# Designing an antibody Fv against thioredoxin

Thioredoxin, the target: MSVIHIKSAAEFDTYLSKGKCAVDFTAVWCGPCQFIGPKFDALSKKYTTIQFLKVDVDEVAEIAERLAISAMPTFCFFDNGQQSVSQLVGANEKELDRKLTELESS

The starting Fv, numbered sequentially along each chain: VH: QVQLVQSGAEVRKPGASTKVSCKASGYTFDNDAVHWVRQAPGQGLEWMGIIFIGDGSATYAQKLQGRVTMTRDTSTSTVYMELSSLRSEDTAVYYCAREDPVRRRERQQRAYWGQGTLVTVSS VL: QSVLTQPSSVSGTPGQRVTISCSGSSSNTEGIYFNWYQQLPGTAPKLLIYGNNKRYSGVPDRFSGSKSGTSASLAISGLQSEDEADYYCAALDTSTAQYVFGGGTKLTVL

Predicted complex (target, then binder):
């Protein structure tokens, strides 16, 4: 699946209702975000049962506020709208991969 | 306050290796990224690579691939840059520079630089 | 992979506005996120501008950054003698995961 760049909260909620999602909360001005973003994209090809989403916190601030996203990058993991795997703060590819495996098998 | 303190100046022969350390203090050493940047005498800045402290993964400058290795030791809050097969053109001041996770509310990147380590390659 | 081109030097007199250009190669559109650094003689570089146009903490508002396509510009208004330094642009090329510095610009205050 391709990574979906979320444009609205309604779109975000629609994807969350459809099974397992991984979300990259990012900003264009966030240096660490720009280094790990391509690795998140590559992982979308490994975990084909998970829908990968990107949310720019300036473009869709409502989502970041609703989820209390305080630092970037932050990765969130949902199973039918429920956060069954704890979020990841920071640019840590190994931990990102591990949490995606956890989400896939939950 | 946040400080990055680098190891002292070195003199090395061509063909040898050097390993420069960068010790962090004044913050939690767990989820940041550290760049290494060098500057030959009278020249501009050259990026060498970045290491992510969380998993120890690194990306190196393409021109240095195969000669540079970056590692970290979380127990001592220290990152290392090792450059092998040294040449005279590797004579430079070597800097570490770190980035923290970016605070959304502040909308600000944090950046801190070490004092620099002069490595001189001569026979 | 990108090359960032800066003028080797610029000059101005106190009170003037000067600009320093930073041009990416015509084939490289991946230098989306420009930073600017100031380096005083004998010191480590200091971050001035990040994310194209955001001033780092403590940087006076007479420093500003902008981006146009694959190019960036640093402007310094109200030029002061302490602004005499070397200035570097830098950009992340996300397609190659390479961070690239420009060649640097020496600013002289006359």
């Amino acid at each position: 699946m391709s990574v979906i760049h979320i444009k609205s909260a309604a779109e975000f909620d629609t994807y969350l209702s459809k099974g397992k999602c991984a979300v990259d909360f990012t900003a264009v001005w966030c240096g660490p975000c720009q280094f790990i973003g391509p690795k998140f994209d590559a992982l979308s090809k490994k975990y084909t049962t998970i829908q990968f989403l990107k949310v720019d916190v300036d473009e869709v601030a409502e989502i970041a506020e609703r989820l209390a996203i305080s630092a970037m990058p932050t990765f969130c993991f949902f199973d039918n709208g429920q956060q069954s795997v704890s979020q990841l703060v920071g640019a840590n590819e190994k931990e990102l991969d591990r949490k995606l495996t956890e989400l896939e098998s939950s | 306050q946040v400080q990055l303190v680098q190891s002292g100046a070195e003199v090395r022969k061509p063909g040898a290796s050097t390993k420069v350390s960068c010790k962090a203090s004044g913050y939690t050493f767990d989820n940041d990224a550290v760049h290494w940047v060098r500057q030959a005498p009278g020249q501009g800045l050259e990026w060498m690579g970045i290491i992510f402290i969380g998993d120890g993964s690194a990306t190196y400058a393409q021109k240095l691939q195969g000669r540079v290795t970056m590692t970290r030791d979380t127990s001592t809050s220290t990152v290392y840059m090792e450059l092998s097969s040294l040449r005279s053109e590797d004579t430079a001041v070597y800097y570490c520079a770190r980035e923290d996770p970016v605070r959304r509310r502040e909308r600000q990147q944090r950046a801190y630089w070490g004092q620099g380590t002069l490595v001189t390659v001569s026979s | 992979q990108s090359v960032l081109t800066q003028p080797s030097s610029v000059s101005g007199t106190p009170g003037q506005r000067v600009t320093i250009s930073c041009s990416g190669s015509s084939s490289n559109t991946e230098g989306i996120y420009f930073n600017w650094y100031q380096q005083l003689p004998g010191t480590a570089p200091k971050l001035l501008i990040y994310g194209n146009n955001k001033r780092y903490s403590g940087v006076p508002d007479r420093f500003s950054g902008s981006k146009s396509g694959t190019s960036a510009s640093l402007a310094i208004s109200g030029l002061q003698s302490e602004d005499e330094a070397d200035y570097y642009c830098a950009a992340l090329d996300t397609s190659t995961a390479q961070y690239v510095f420009g060649g640097g610009t020496k600013l002289t205050v006359l």

All structures and rankings here come from computed predictions, and none from measured affinities.

## 1. What does heavy Asn31→Phe + Arg107→Gly do?

This variant ranks far higher than the start and becomes the parent, the design that new substitutions are built on and compared with. Heavy Asn31 only grazes target Val89, whereas Phe rests against both Ala71 and Val89, plausibly a better match for these nonpolar side chains. Heavy Gly107 gives up a salt bridge to target Asp58.

The pose also shifts. Heavy Pro101 takes over from Val102 in a backbone hydrogen bond with target Met72, heavy Ala33 meets target Pro32, and heavy Glu99 bonds to the backbone of target Gly31. Neither substitution can be credited alone.

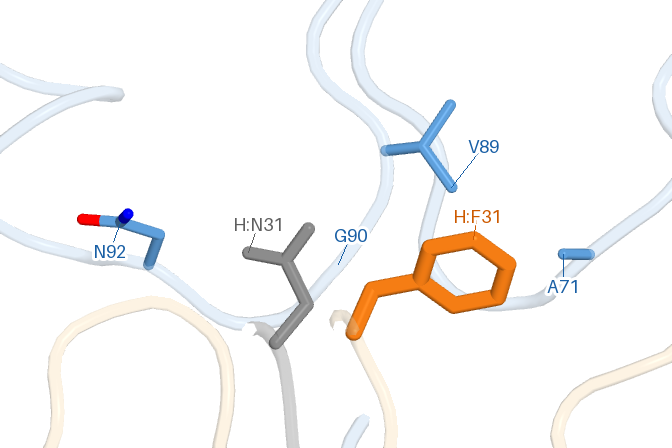
Heavy Asn31→Phe, with the old side chain in gray, the new one in orange, and target Ala71, Val89, Gly90 and Asn92 in blue. Here and below, any dashes link polar atoms that lie close in one sampled model; the discussion ignores those that don't recur across predictions.

## 2. How does heavy Phe52→Glu fare?

It ranks far lower than the parent. The ring of heavy Phe52 lies against target Pro32, Phe35 and Ala91, and with Glu there is no reliable prediction of the complex. This parent seems to depend on the ring to cover that hydrophobic patch.

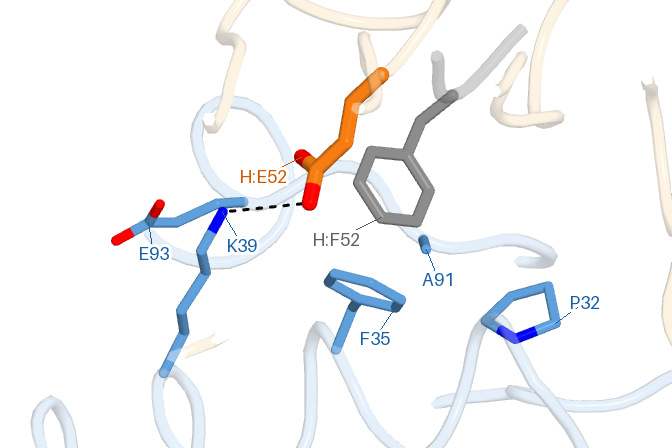
Heavy Phe52→Glu, with target Pro32, Phe35 and Ala91.

## 3. What comes of heavy Gly54→Leu + Pro101→His?

The pair ranks much lower. Heavy Gly54 skims target Asn92, while Leu skims Val89 and Gly90 instead. Heavy His101 keeps the backbone hydrogen bond with target Met72 and adds packing against it. These contacts do not explain the drop.

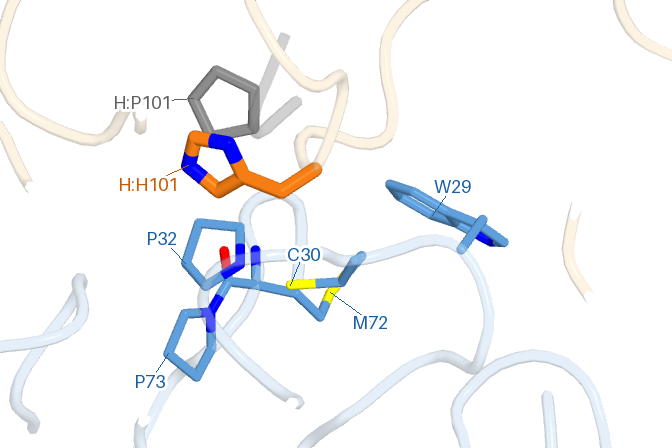
Heavy Pro101→His, with target Trp29, Pro32 and Met72.

## 4. Where does heavy Phe52→Gly + Asp55→Asn rank?

It comes in far lower, with no dependable pose. Gly strips away the heavy-chain ring that covers target Pro32, Phe35 and Ala91, and Asn removes the charge of heavy Asp55 beside target Asn92. The missing ring is a likely cause, though the two effects are not separated.

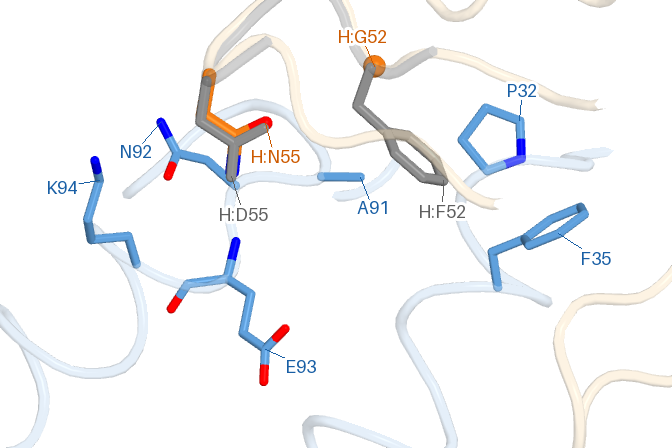
Heavy Phe52→Gly + Asp55→Asn laid onto the parent's pose, with target Pro32, Phe35, Ala91 and Asn92.

## 5. What about heavy Phe52→Tyr + Gln109→Ile?

This variant ranks far lower, and its placement is uncertain. Heavy Tyr52 keeps a ring but adds a hydroxyl that may not fit near target Pro32, Phe35 and Ala91. Heavy Ile109 puts a branched, nonpolar side chain where Gln rests on target Trp29. Either could be responsible.

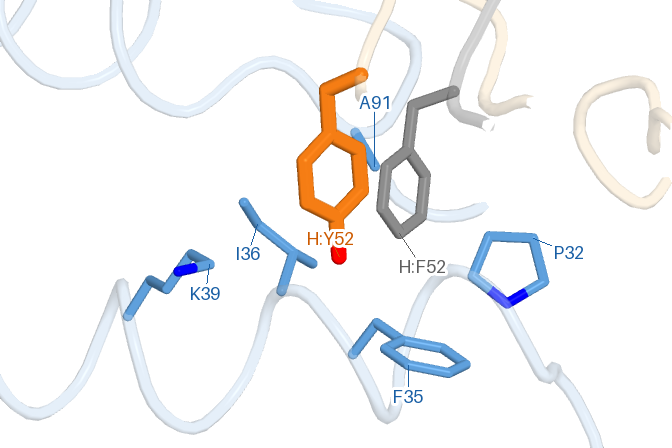
Heavy Phe52→Tyr, with target Pro32, Phe35, Ile36 and Ala91.

## 6. How does heavy Phe52→Glu + Gln108→Thr compare?

The ranking is far lower, and the prediction again finds no convincing pose. Heavy Gln108 has no consistent target contact in the parent. Since heavy Phe52→Glu gives the same result alone, Thr108 evidently does not make up for it.

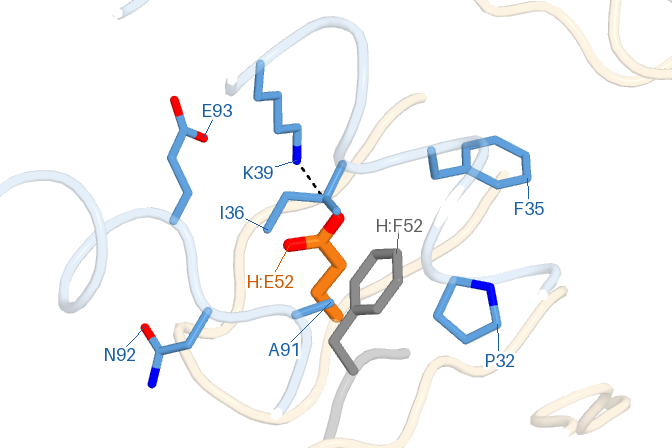
Heavy Phe52→Glu, with target Pro32, Phe35, Ala91 and Asn92.

## 7. What happens with heavy Glu99→Gln + light Tyr33→Leu?

Together they rank much lower. In the parent, heavy Glu99 hydrogen-bonds to the backbone of target Gly31, and light Tyr33 lies across target Val28 and Gln34. A neutral amide may be a poorer partner for that backbone, and Leu lacks the broad ring, but the variant's pose is too uncertain to check either idea.

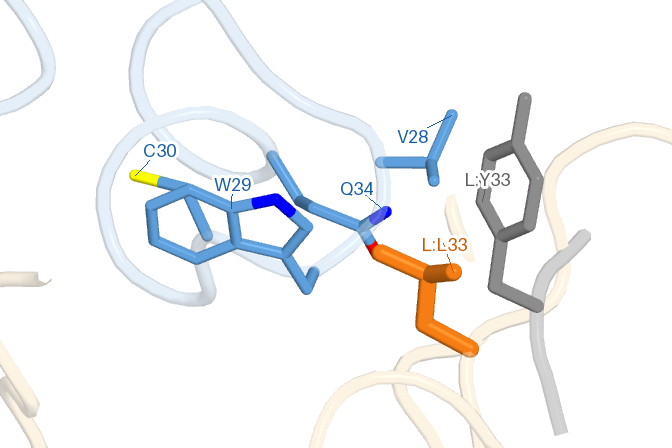
Light Tyr33→Leu, with target Val28, Trp29 and Gln34.

## 8. What does heavy Phe52→Arg + Arg103→Ser do?

It ranks far lower and cannot be placed reliably on the target. In the parent, heavy Arg103 reaches along target Val57, Ser70 and Met72 and pairs its backbone with Ser70. Ser is probably too short to cover that surface. Heavy Arg52 also brings a charge to the hydrophobic patch around target Phe35, so the cause remains open.

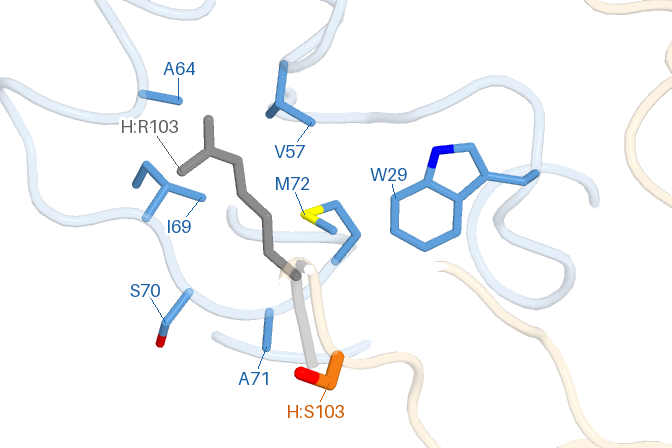
Heavy Arg103→Ser, with target Val57, Ser70 and Met72.

## 9. How does light Tyr50→Phe + Leu92→Arg fare?

This pair ranks lower than the parent. Light Phe50 meets target Trp29 as Tyr does. Light Arg92 retains Leu's contacts with target Gln34 and Phe35 and adds Gly31, while heavy Ala33 loses target Pro32. A charge may suit this spot less well than Leu, although the lost hydroxyl could also matter.

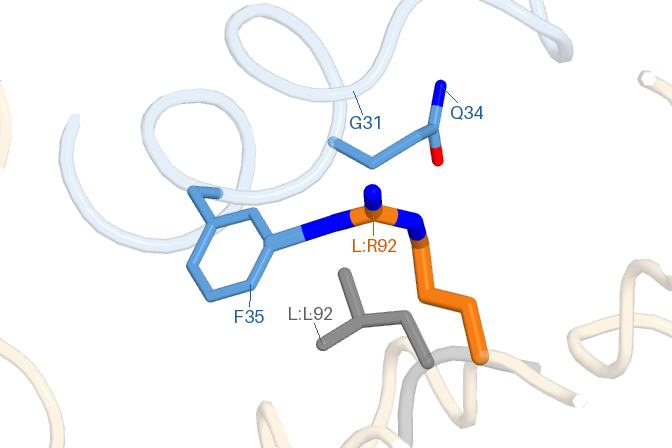
Light Leu92→Arg, with target Gly31, Gln34 and Phe35.

## 10. Where does heavy Phe52→Ile + Val102→Phe rank?

It lands lower. Heavy Ile52 still touches target Ala91 but no longer reaches Pro32 or Phe35. Heavy Phe102 settles against target Ala71, which Val only brushes. The trade suggests that being hydrophobic is not enough at heavy position 52, where shape and reach may also count.

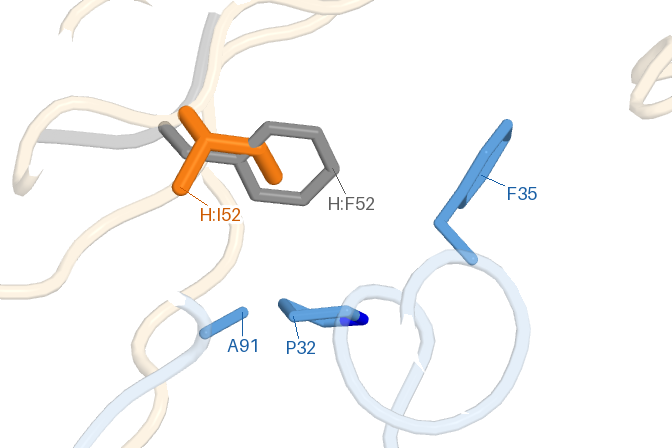
Heavy Phe52→Ile, with target Pro32, Phe35 and Ala91.

## 11. What comes of heavy Ala33→Leu + light Tyr33→Met?

The variant ranks far lower. Heavy Leu33 extends from target Pro32 to Phe35, while light Met33 trades target Val28 and Gln34 for Trp29 and Gly31. The pose shifts, taking heavy Phe52 off target Pro32 and Ala91 and bringing heavy Asp55 near the like-charged target Glu93. Either substitution could drive this apparently costly rearrangement.

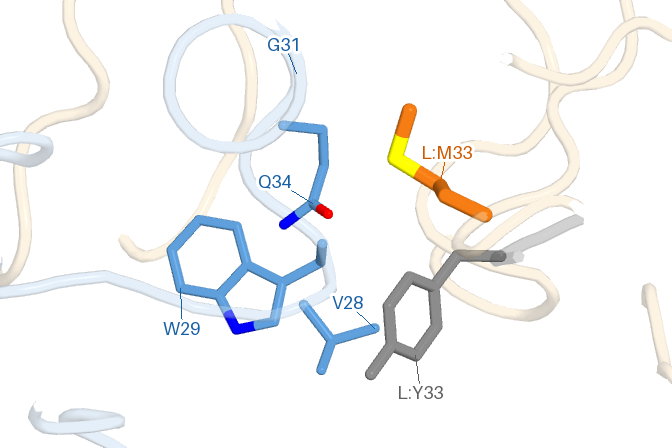
Light Tyr33→Met, with target Val28, Trp29, Gly31 and Gln34.

## 12. What about heavy Phe31→Asn + Val102→Thr?

The result is a lower rank. Heavy Asn31 touches target Val89 and hydrogen-bonds to its backbone, but loses Phe's contact with Ala71. Heavy Thr102, like Val, only skims the target. This fits a preference for a ring spanning target Ala71 and Val89, though Thr may share in the drop.

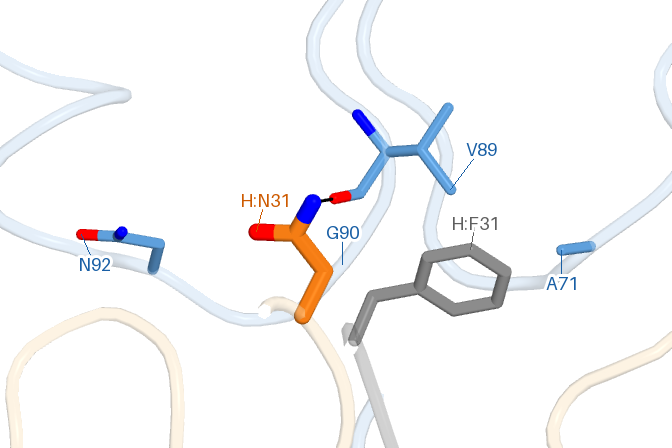
Heavy Phe31→Asn, with target Ala71, Val89 and Gly90.

## 13. How does light Ile32→Met + Ala97→Asp compare?

It ranks about level with the parent, which is kept. Light position 32 makes no lasting contact either way. Light Asp97 forms a salt bridge with target Lys39, where Ala merely brushes Phe35, but heavy Trp47 loses its own contact with target Phe35. The changes may cancel, and salt bridges exposed to water often contribute little.

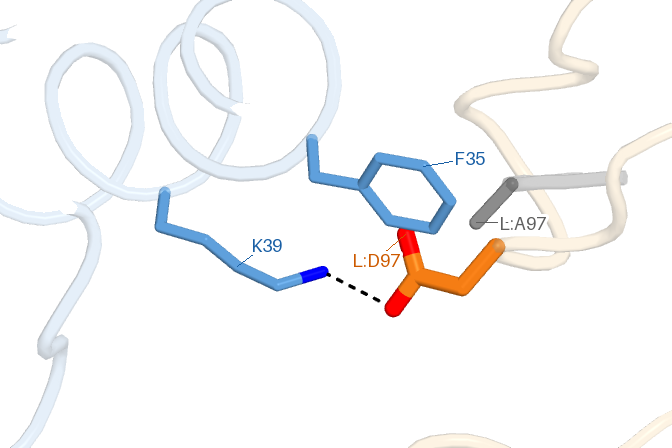
Light Ala97→Asp, with target Phe35 and Lys39.

## 14. What happens with heavy Glu99→Phe + light Tyr33→Phe?

This combination ranks much lower. Heavy Phe99 cannot supply Glu's hydrogen bond to target Gly31, and light Phe33 keeps target Val28 but loses Gln34. As the pose shifts, the backbone bonds from heavy Pro101 and Arg103 to target Met72 and Ser70 disappear too. One or both of the removed polar groups may help hold the Fv in position.

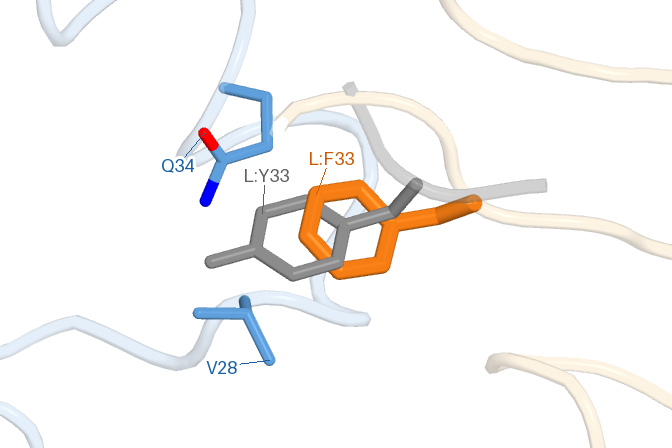
Light Tyr33→Phe, with target Val28 and Gln34.

## 15. How does heavy Pro101→Leu + Gln109→Lys fare?

It ranks higher and becomes the new parent. Heavy Leu101 keeps the backbone bond with target Met72 and adds nonpolar contact with Pro32. Heavy Lys109 lies against target Trp29, as Gln does, and also hydrogen-bonds to its backbone. Elsewhere, heavy Asp55 gains a hydrogen bond to target Asn92, and heavy Arg103 reaches target Ile69. Both substitutions build on existing contacts, and either may account for the gain.

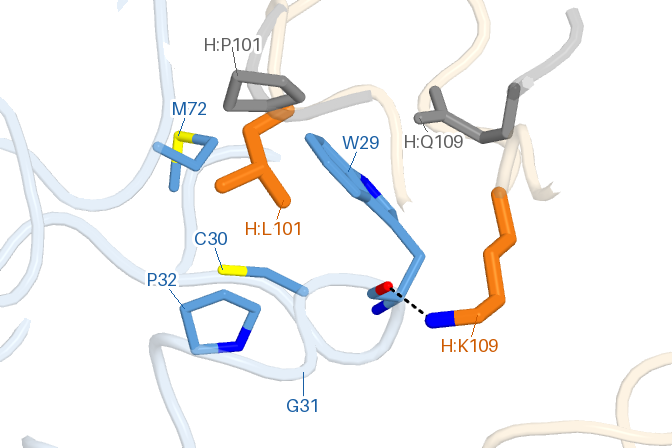
Heavy Pro101→Leu + Gln109→Lys, with target Trp29, Pro32 and Met72.

## 16. What does light Tyr33→Val do?

This single substitution ranks far lower. Light Val33 still touches target Val28 but falls short of Gln34. The effects spread, with heavy Phe31 losing target Ala71 and heavy Arg103 losing target Val57. Because nothing else is substituted, this is the clearest evidence for light Tyr33, whose long ring probably steadies the interface by bridging target Val28 and Gln34.

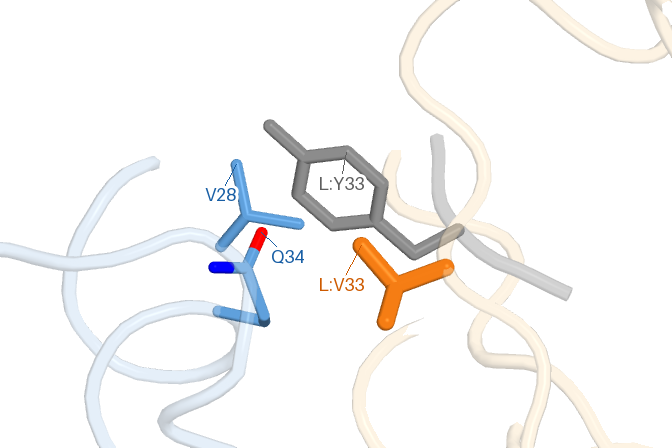
Light Tyr33→Val, with target Val28 and Gln34.

## 17. Where does heavy Phe52→Glu rank on this parent?

It ranks higher and is carried forward. Heavy Glu52 gives up target Phe35, keeps Pro32 and Ala91, adds Gly90, and hydrogen-bonds to the backbone of Ala91.

The same substitution ranks far lower in variant 2, and the two parents differ only by heavy Pro101→Leu + Gln109→Lys. Perhaps their added contacts around target Trp29 and Pro32 hold the pose without the ring, letting Glu find its backbone partner.

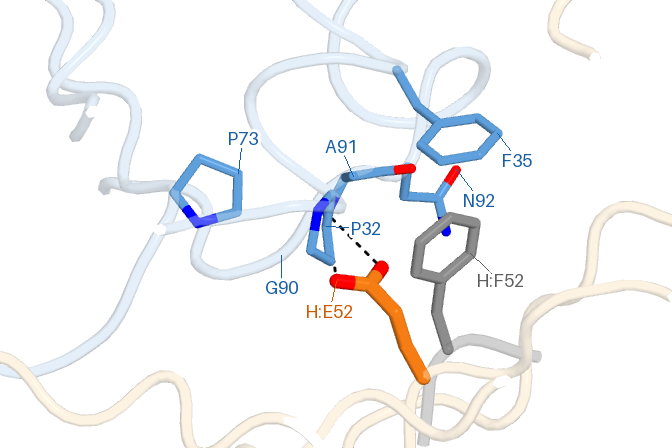
Heavy Phe52→Glu, with target Pro32, Phe35, Gly90 and Ala91.

## 18. What comes of heavy Val34→Ala + Gly54→Val?

The pair ranks higher and is kept. Heavy position 34 has no persistent target contact before or after, and heavy Val54 just grazes target Val89 and Gly90, where Gly makes no stable contact. The contacts leave the gain unexplained, although a change in how the loops sit is possible.

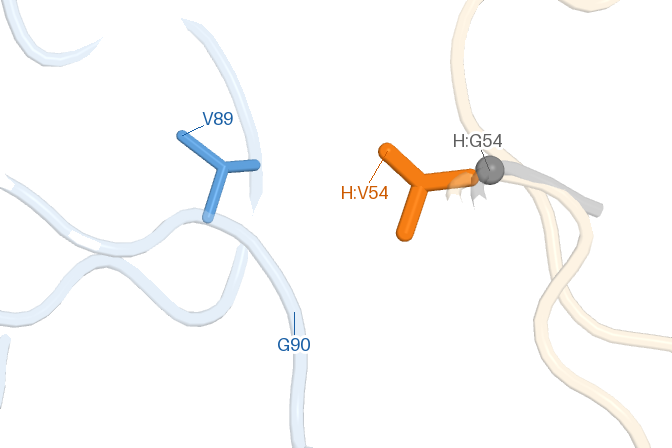
Heavy Gly54→Val, with target Val89 and Gly90.

## What does thioredoxin want from a binder?

Variant 18 is the best design overall: VH: QVQLVQSGAEVRKPGASTKVSCKASGYTFDFDAAHWVRQAPGQGLEWMGIIEIVDGSATYAQKLQGRVTMTRDTSTSTVYMELSSLRSEDTAVYYCAREDLVRRREGQKRAYWGQGTLVTVSS VL: QSVLTQPSSVSGTPGQRVTISCSGSSSNTEGIYFNWYQQLPGTAPKLLIYGNNKRYSGVPDRFSGSKSGTSASLAISGLQSEDEADYYCAALDTSTAQYVFGGGTKLTVL

It ranks far higher than the start and has a confidently predicted interface. It carries heavy Asn31→Phe + Val34→Ala + Phe52→Glu + Gly54→Val + Pro101→Leu + Arg107→Gly + Gln109→Lys, with the light chain unchanged.

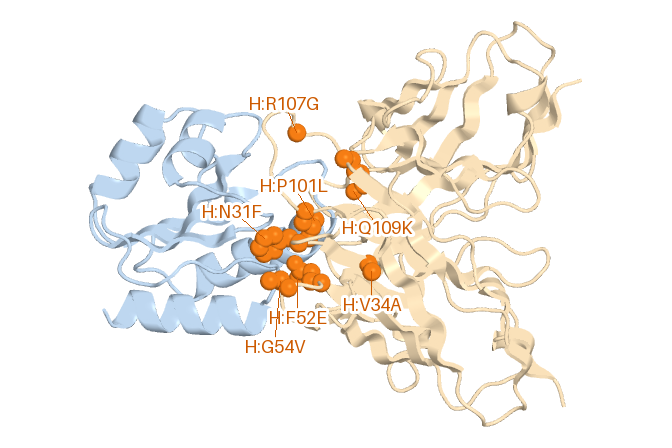
The final complex, with the target in pale blue, the binder in pale orange, and side chains that differ from the start as orange spheres.

The predictions favor hydrogen bonds to the target's exposed loop backbone, mostly from the third heavy-chain binding loop. Heavy Glu99 bonds to target Gly31, heavy Leu101 to target Met72, heavy Arg103 to target Ile69 and Ser70, and heavy Lys109 to target Trp29. Side chains that also supply packing appear to suit heavy positions 101, 103 and 109.

Around those bonds, they favor aromatic and other nonpolar cover: heavy Phe31 over target Ala71 and Val89, a small heavy Ala33 beside target Pro32, and heavy Trp47, heavy Ile50 and light Leu92 around target Phe35. Many of these preferences rest on paired substitutions or on contacts alone. The case for light Tyr33 across target Val28 and Gln34 is firmer, since every variant replacing it ranks far lower.

Heavy position 52 depends on its surroundings: Phe is favored alongside heavy Pro101 and Gln109, and Glu once Leu101 and Lys109 are present. The predictions argue against removing that ring without such support, replacing light Tyr33, or disturbing the backbone pairing with target Ser70 and Met72.